Biochemist: The target is a DUF2442 domain-containing protein from Rubrivirga, possibly just one domain of it. Its site is an exposed strand edge flanked by phenylalanines and acidic residues, and the binder is a 93-residue miniprotein.

Target sequence: MALRTIVSARPAHEGVLHVRFASGEERLFDTRPFQRSDFFQRLADPGYFAQVRVEAGTVTWPEGHDFDPGTVFARGEEVGASAGRAR

Starting binder: GKRVEAMFIIARDPEGAGIRKKVDFDTPEPVAEKAEAARKIAESFAEKYADNPNITIYVDALIDGEATEILPGPMKNAVETADKAVRILEALQ

The two are predicted to dock like this:
Amino acid sequence: MALRTIVSARPAHEGVLHVRFASGEERLFDTRPFQRSDFFQRLADPGYFAQVRVEAGTVTWPEGHDFDPGTVFARGEEVGASAGRAR
Amino acid sequence: GKRVEAMFIIARDPEGAGIRKKVDFDTPEPVAEKAEAARKIAESFAEKYADNPNITIYVDALIDGEATEILPGPMKNAVETADKAVRILEALQ
């Protein structure tokens, strides 16, 4: 069972997702550092990136790309808690 | 029983980025066809990632709307583990 269940996600801006967890917490998760990997080059395409959906508690894309929701939580930036510090 | 919606075979790196492939369970296909689909995915991942020790291959399932670990740990024999997972999920339905 995933430590941090994602219940919704949408693109926020280029390569970044706005995600909401079952706990009610919301995070901005930047996928761009991962787009250099063999797994994730497809996410650099904005049209493909926009096809994100939530399935089985995490974000997924039509060709099977996903993230562990614990990674999304741990690396995500809290929404609204540090807007002035998210520079 | 439980509502088994899908099984997932997942290849994931240490940072949590990965590829998952789904076998639907809420369809009329016989279990043998679901097992064959799972076997083909497991074989493909095992072959594709055989030379990368950092990639973990494992299974999850979507049961009653929740992602659920149905077999512990990484797959040592991907085909055998995928087949076992299908049988466990069939028994839960």

How do they meet?

Structural biologist: The binder's second strand pairs with the target's backbone at Gly64, Asp66 and Asp68, with target Phe34, Phe39, Phe40 and Phe67 alongside. Every structure and binding effect here comes from prediction, not laboratory measurement.

Biochemist: Take binder edits Ala17Gly and Gly18Gln, on that strand. Ala17 rests against target Phe34, Phe40 and Phe67, and Gly18 pairs with the backbone of target Asp66.

Structural biologist: The mutant is predicted to be strongly deleterious, with no reliable docking. Losing the methyl group among the rings may matter, but the edits cannot be separated.

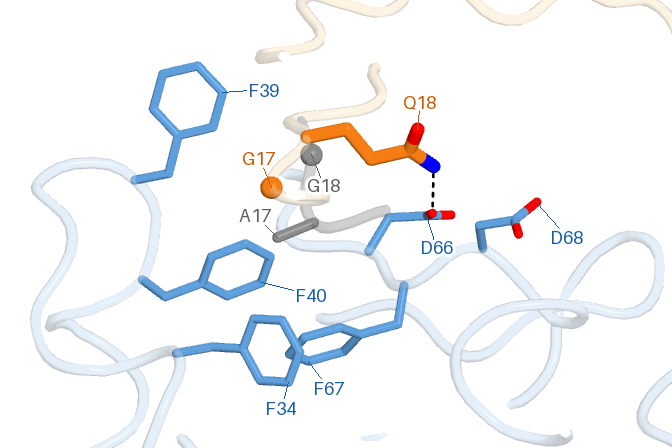
Gly18Gln and Ala17Gly near target Phe34, Phe40, Asp66 and Phe67, with old side chains gray, new ones orange and target residues blue. These views use one predicted model apiece and draw its polar contacts as dashes; the text goes by what most predictions agree on, which may be fewer bonds.

Biochemist: What about Phe8Gly with Gly16Lys? Phe8, on the binder's first strand, lies against target Glu55 and Ala56, while Gly16 pairs with target Asp68.

Structural biologist: They are expected to hurt badly, and the binder finds no convincing position. Removing the ring could cost packing, or lysine could crowd the strand pairing.

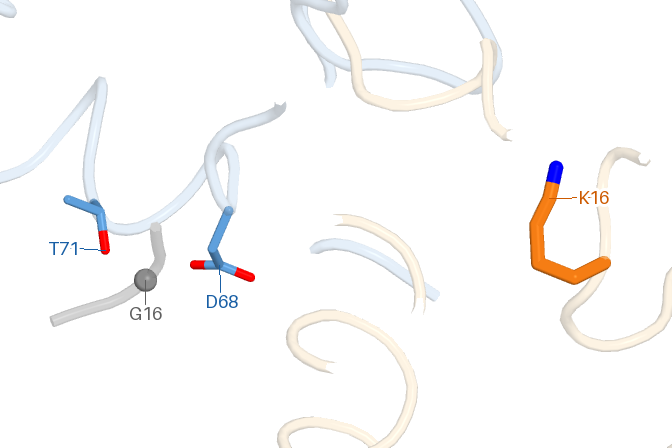
Gly16Lys, overlaid on the earlier pose, near target Asp68 and Thr71.

Biochemist: Now Gly18Glu with Arg20His. Binder Gly18 pairs with target Asp66; Arg20 pairs with target Gly64 and forms a salt bridge to Asp66.

Structural biologist: This mutant is far inferior by the score and has no dependable pose. Glutamate would plausibly be repelled by target Asp66 and Asp68.

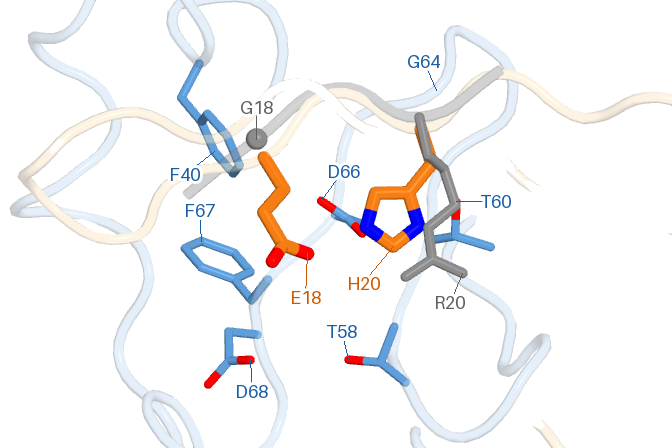
Arg20His and Gly18Glu, overlaid on the earlier pose, near target Gly64, Asp66 and Asp68.

Biochemist: And Arg20His alone, replacing that same salt-bridging arginine?

Structural biologist: It is predicted to be beneficial and becomes the incumbent, the design to beat. His20 keeps the backbone pairing, packs against target Gly64 and Asp66, and hydrogen-bonds to both, though binder Lys21 loses its bond to target Glu63. The compact ring probably fits this edge more closely. That also points to Gly18Glu as the previous mutant's problem.

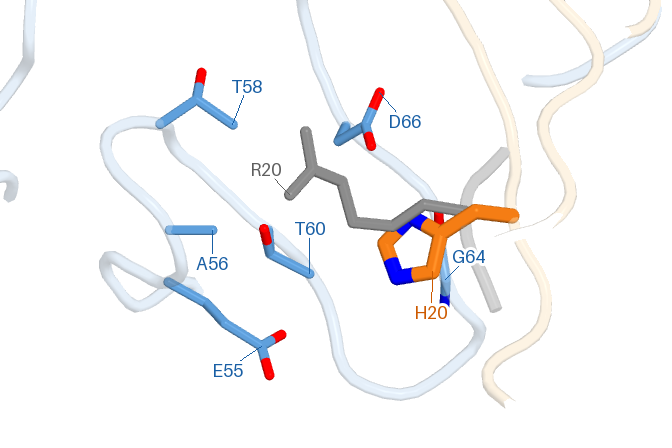
Arg20His beside target Thr60, Gly64 and Asp66.

Biochemist: Consider Ala17Arg and Ile19Gln. In the incumbent, Ala17 touches target Phe40 and Phe67, and Ile19 touches target Phe39, Gly64 and His65.

Structural biologist: The pair is predicted to be harmful. Arg17 reaches target Phe34, and Gln19 keeps Phe39 and gains a backbone bond to Asp66, but loses Gly64 and His65. Binder His20 also loosens its hold on Gly64. Polar groups may be poorly suited to this aromatic patch.

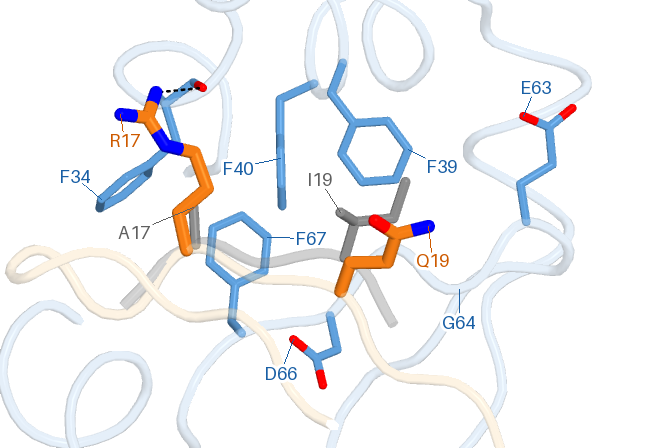
Ala17Arg and Ile19Gln near target Phe34, Phe39, Phe40 and Phe67.

Biochemist: How about Glu15Asp, Ala17Asp and Tyr49Phe? Binder Glu15, in a loop, touches target Phe34, bonds through its backbone to Thr71 and forms a salt bridge with Arg75. Ala17 sits among the rings, and Tyr49, on the binder's first helix, meets target Phe39.

Structural biologist: The prediction is heavily deleterious, with no trustworthy complex. Burying aspartate among phenylalanines is my chief suspect, though it isn't isolated.

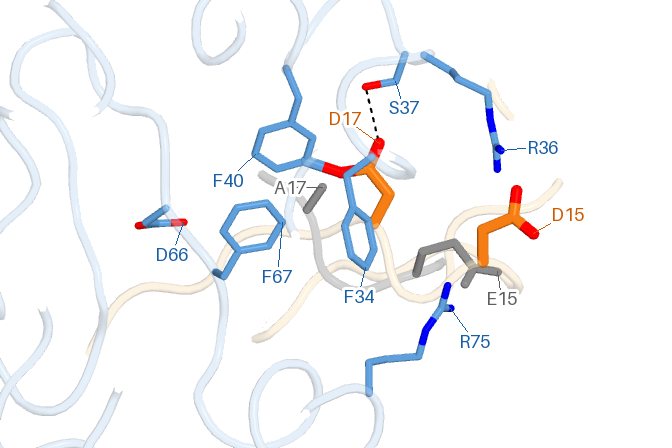
Ala17Asp and Glu15Asp near target Phe34, Phe40, Phe67 and Arg75.

Biochemist: Ala11, on the binder's first strand, only grazes target Phe39. What does Ala11Tyr do?

Structural biologist: It is expected to hurt. Tyrosine makes no better contact with Phe39. Binder Ala17 picks up target Phe34, but His20 trades some of its hold on target Gly64 for a bond to Glu55, so the bulk may nudge the alignment.

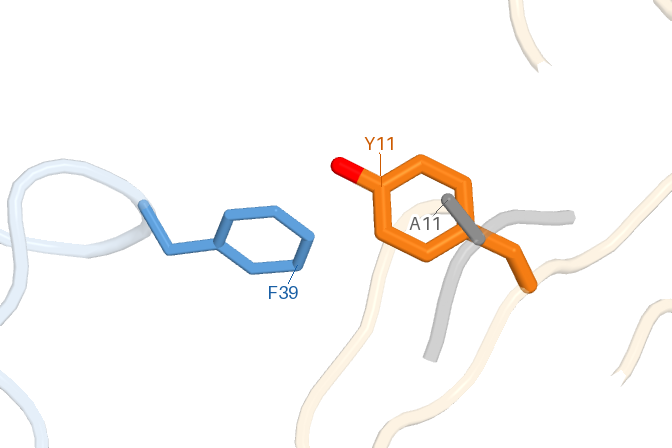
Ala11Tyr near target Phe39.

Biochemist: And Ala11Asn with Asp13Ser? Ala11 brushes target Phe39, and binder Asp13 has no stable contact in the incumbent.

Structural biologist: By the score, that mutant is much inferior, and its placement is unresolved. Such faint original contacts don't explain the loss.

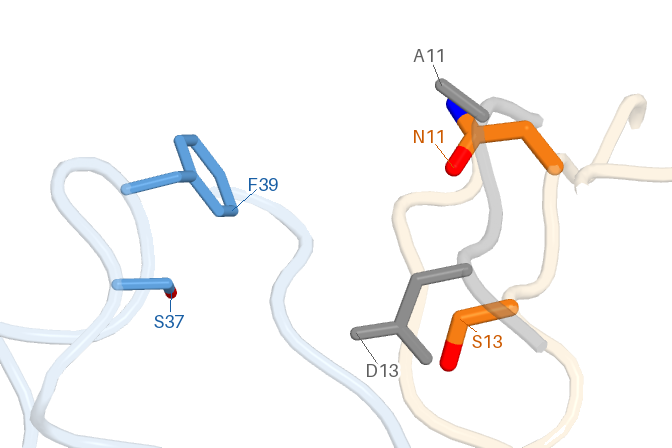
Ala11Asn and Asp13Ser near target Ser37 and Phe39.

Biochemist: Then Ala11Ser with Ile55Met? Again Ala11 skims target Phe39, while Ile55, in a binder loop, currently has no lasting contact.

Structural biologist: They are predicted to be very harmful. Neither new residue engages the target, the binder shifts, and its His20 loses packing and a hydrogen bond at target Gly64. The effect may be indirect, through the binder's own shape.

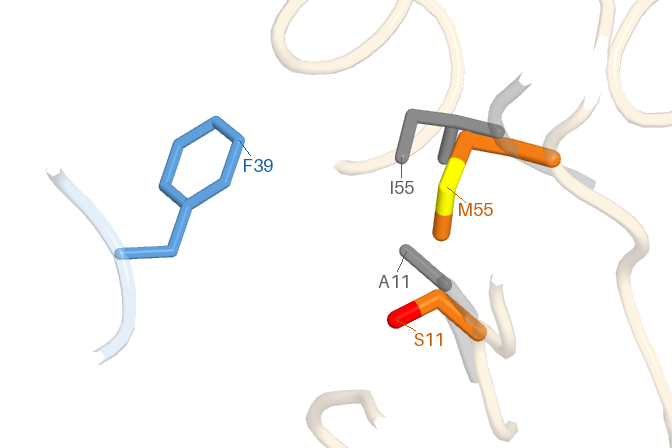
Ala11Ser and Ile55Met near target Phe39.

Biochemist: Take Glu15Arg and Ala17Val. Glu15 holds target Phe34, Thr71 and Arg75, and Ala17 meets target Phe40 and Phe67.

Structural biologist: The result is inferior by the score. Arg15 keeps Phe34 and Thr71 but loses the salt bridge, while Val17 adds target Phe34 and Phe39. Touching more rings needn't mean fitting better; a branched side chain might push the strands apart.

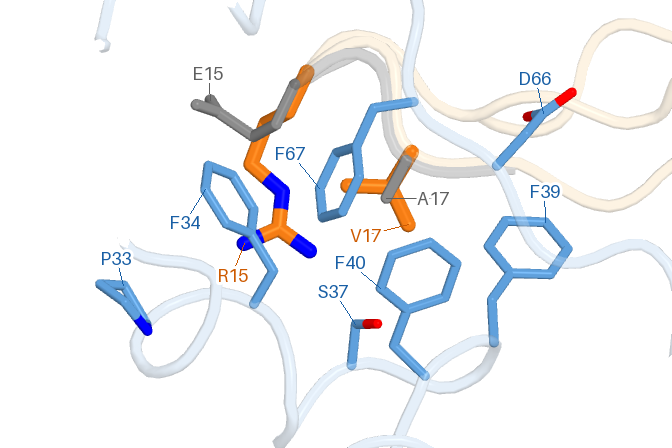
Ala17Val and Glu15Arg near target Phe34, Phe39, Phe40 and Phe67.

Biochemist: Suppose Glu15Arg, replacing the partner of target Arg75, comes with Tyr58Arg. Tyr58, on the binder's third strand, has no regular target contact.

Structural biologist: That is expected to help, and both edits enter the incumbent. Arg15 again keeps target Phe34 and Thr71, and Arg58 just reaches target Asp68. Extra positive charge may suit the acidic edge. Neither edit gets sole credit, but the Arg75 bridge appears dispensable, which casts suspicion on Val17 in the previous mutant.

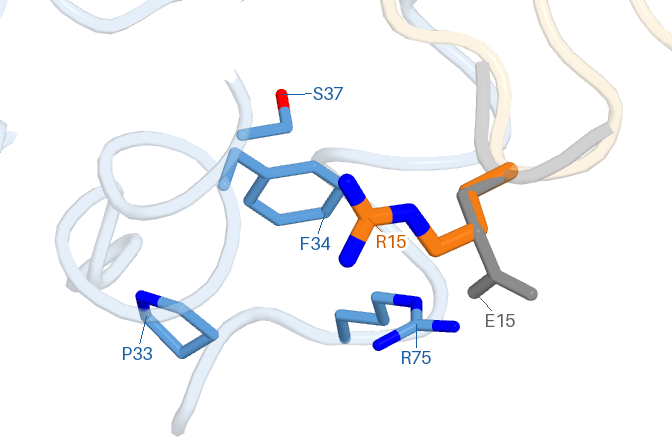
Glu15Arg near target Phe34 and Arg75.

Biochemist: What of Ile10Met, Arg12Leu and Gly18Asp? On the binder's first strand, Ile10 lightly touches target Asp66, and Arg12 forms salt bridges with target Asp66 and Asp68. Gly18 pairs with Asp66.

Structural biologist: Together they are predicted to be severely deleterious, leaving no credible pose. Removing a positive charge and adding a negative one beside those aspartates is probably unfavorable.

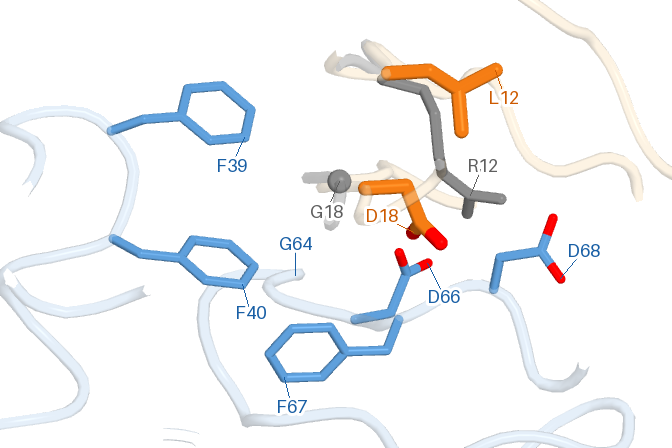
Gly18Asp and Arg12Leu, overlaid on the earlier pose, near target Asp66 and Asp68.

Biochemist: And Arg12Leu by itself, at that contact with the two aspartates?

Structural biologist: Even alone it is expected to hurt greatly. Leucine loses the salt bridges and only brushes target Phe39, suggesting that positive charge here anchors the binder. This edit could account for the previous loss without the others.

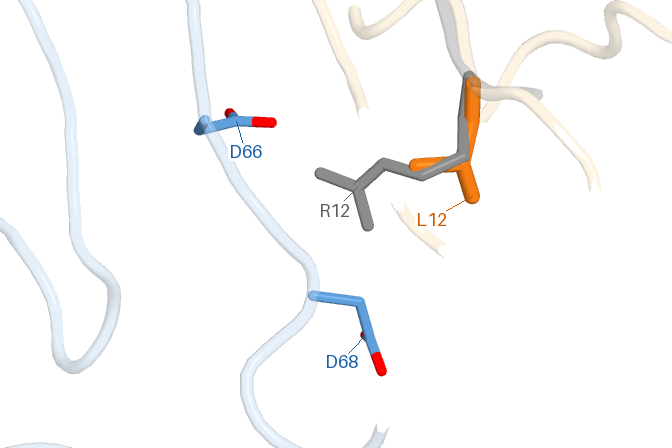
Arg12Leu near target Asp66 and Asp68.

Biochemist: Ala32, in the binder's first helix, makes no sustained contact with the target. How does Ala32Pro fare?

Structural biologist: It is predicted to be neutral, and the incumbent stays. Proline makes no contact either, and is probably tolerated because it falls near the helix's start.

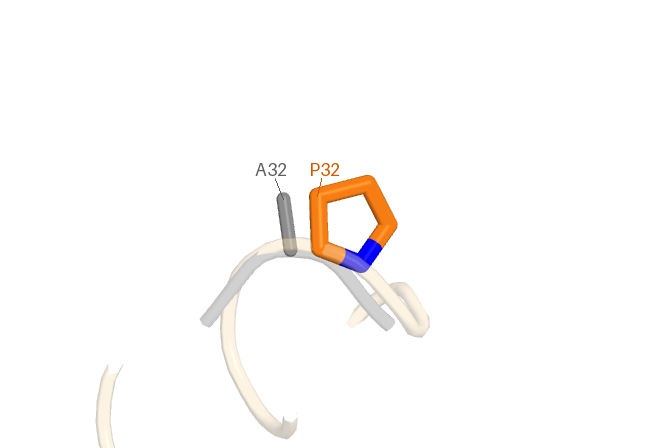
Ala32Pro, with no target residue close enough to draw.

Biochemist: What about His20Lys? Binder His20 lies against target Thr60, Gly64 and Asp66, hydrogen-bonding to the last two.

Structural biologist: Lysine is inferior by the score. It keeps the strand pairing, forms salt bridges with target Glu55 and Asp66 and bonds to Thr60, yet loses the packing and extra bond at Gly64. Since arginine also trails histidine, close fit seems to matter more than charge here.

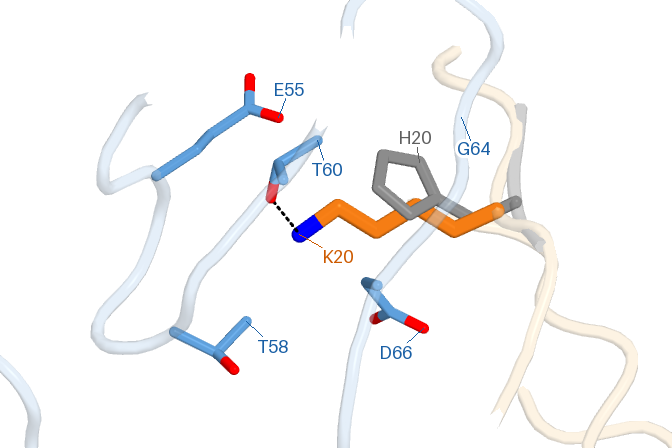
His20Lys near target Glu55, Thr60, Gly64 and Asp66.

Biochemist: Consider Ala11Leu and Ala17Pro. Ala11 is at the fringe of target Phe39, and Ala17 nestles against target Phe34, Phe40 and Phe67.

Structural biologist: This mutant is predicted to be highly harmful, with no settled binding mode. Proline lacks a backbone NH and could distort the pairing strand, though leucine may contribute.

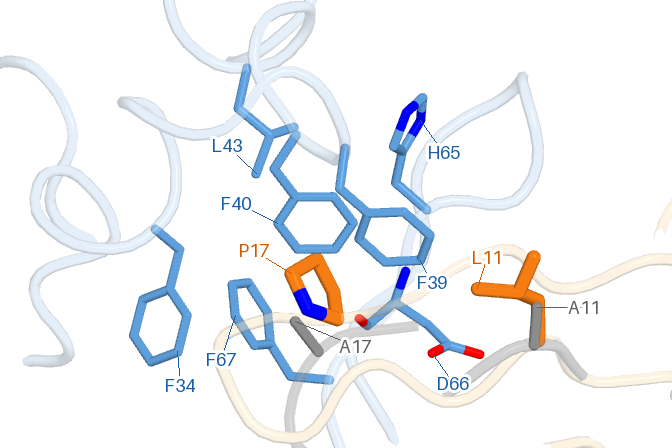
Ala17Pro and Ala11Leu, overlaid on the earlier pose, near target Phe34, Phe39, Phe40 and Phe67.

Biochemist: And Arg12Lys, Arg15Met and Gly18Asn? Arg12 bridges target Asp66 and Asp68, Arg15 contacts target Phe34 and Thr71, and Gly18 pairs with Asp66.

Structural biologist: The combination is predicted to be beneficial and becomes the incumbent. Lys12 keeps the Asp68 bridge, and Met15 retains its contacts while adding packing against target Arg75. Asn18 keeps the pairing and hydrogen-bonds to both aspartates, as a neutral amide can without repulsion. Elsewhere, binder Lys21 regains target Glu63, Phe8 leaves target Glu55 and Ala56, and Ile19 leaves target Gly64. Asn18 may compensate for the lost Asp66 bridge, but no single edit can be credited.

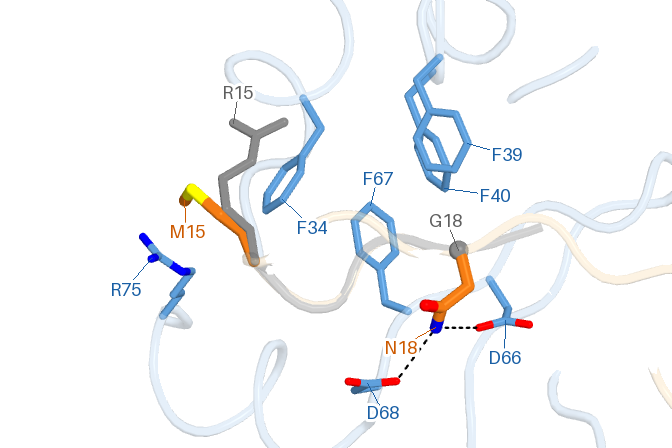
Gly18Asn and Arg15Met near target Phe34, Asp66, Asp68 and Arg75.

Biochemist: Which design is best overall?

Structural biologist: That last mutant, carrying Arg12Lys, Glu15Met, Gly18Asn, Arg20His and Tyr58Arg relative to the start. It is far superior to the start by the score, and its predicted interface is confident.

Final binder: GKRVEAMFIIAKDPMGANIHKKVDFDTPEPVAEKAEAARKIAESFAEKYADNPNITIRVDALIDGEATEILPGPMKNAVETADKAVRILEALQ

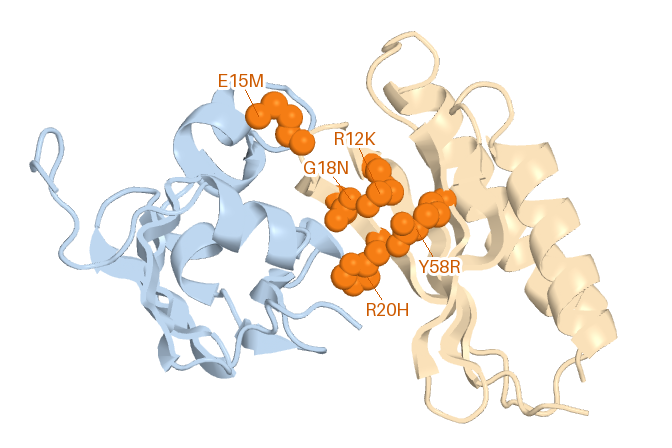
The final complex, with the target pale blue, the binder pale orange and side chains that differ from the start as orange spheres.

Biochemist: So what does this target want from a binder?

Structural biologist: The predictions favor a strand whose positions 16, 18 and 20 pair with target Asp68, Asp66 and Gly64. Along that acidic edge they favor a positive side chain at binder position 12 and histidine at 20, with glycine retained at 16. Asparagine at 18 and arginine at 58 belong to improved combinations, as does methionine at 15, against target Phe34 and Arg75.

On the aromatic side, the favored binder keeps a small alanine at 17 among target Phe34, Phe40 and Phe67, while its Ala11, Asp13, Ile19, Tyr49 and Ile55 surround target Phe39.

The predictions argue against leucine at binder position 12, an acid at 18, tyrosine at 11, and long positive side chains at 20. Every mutant replacing Ala17 also fares worse, though always alongside other edits, so that alanine is safest left alone.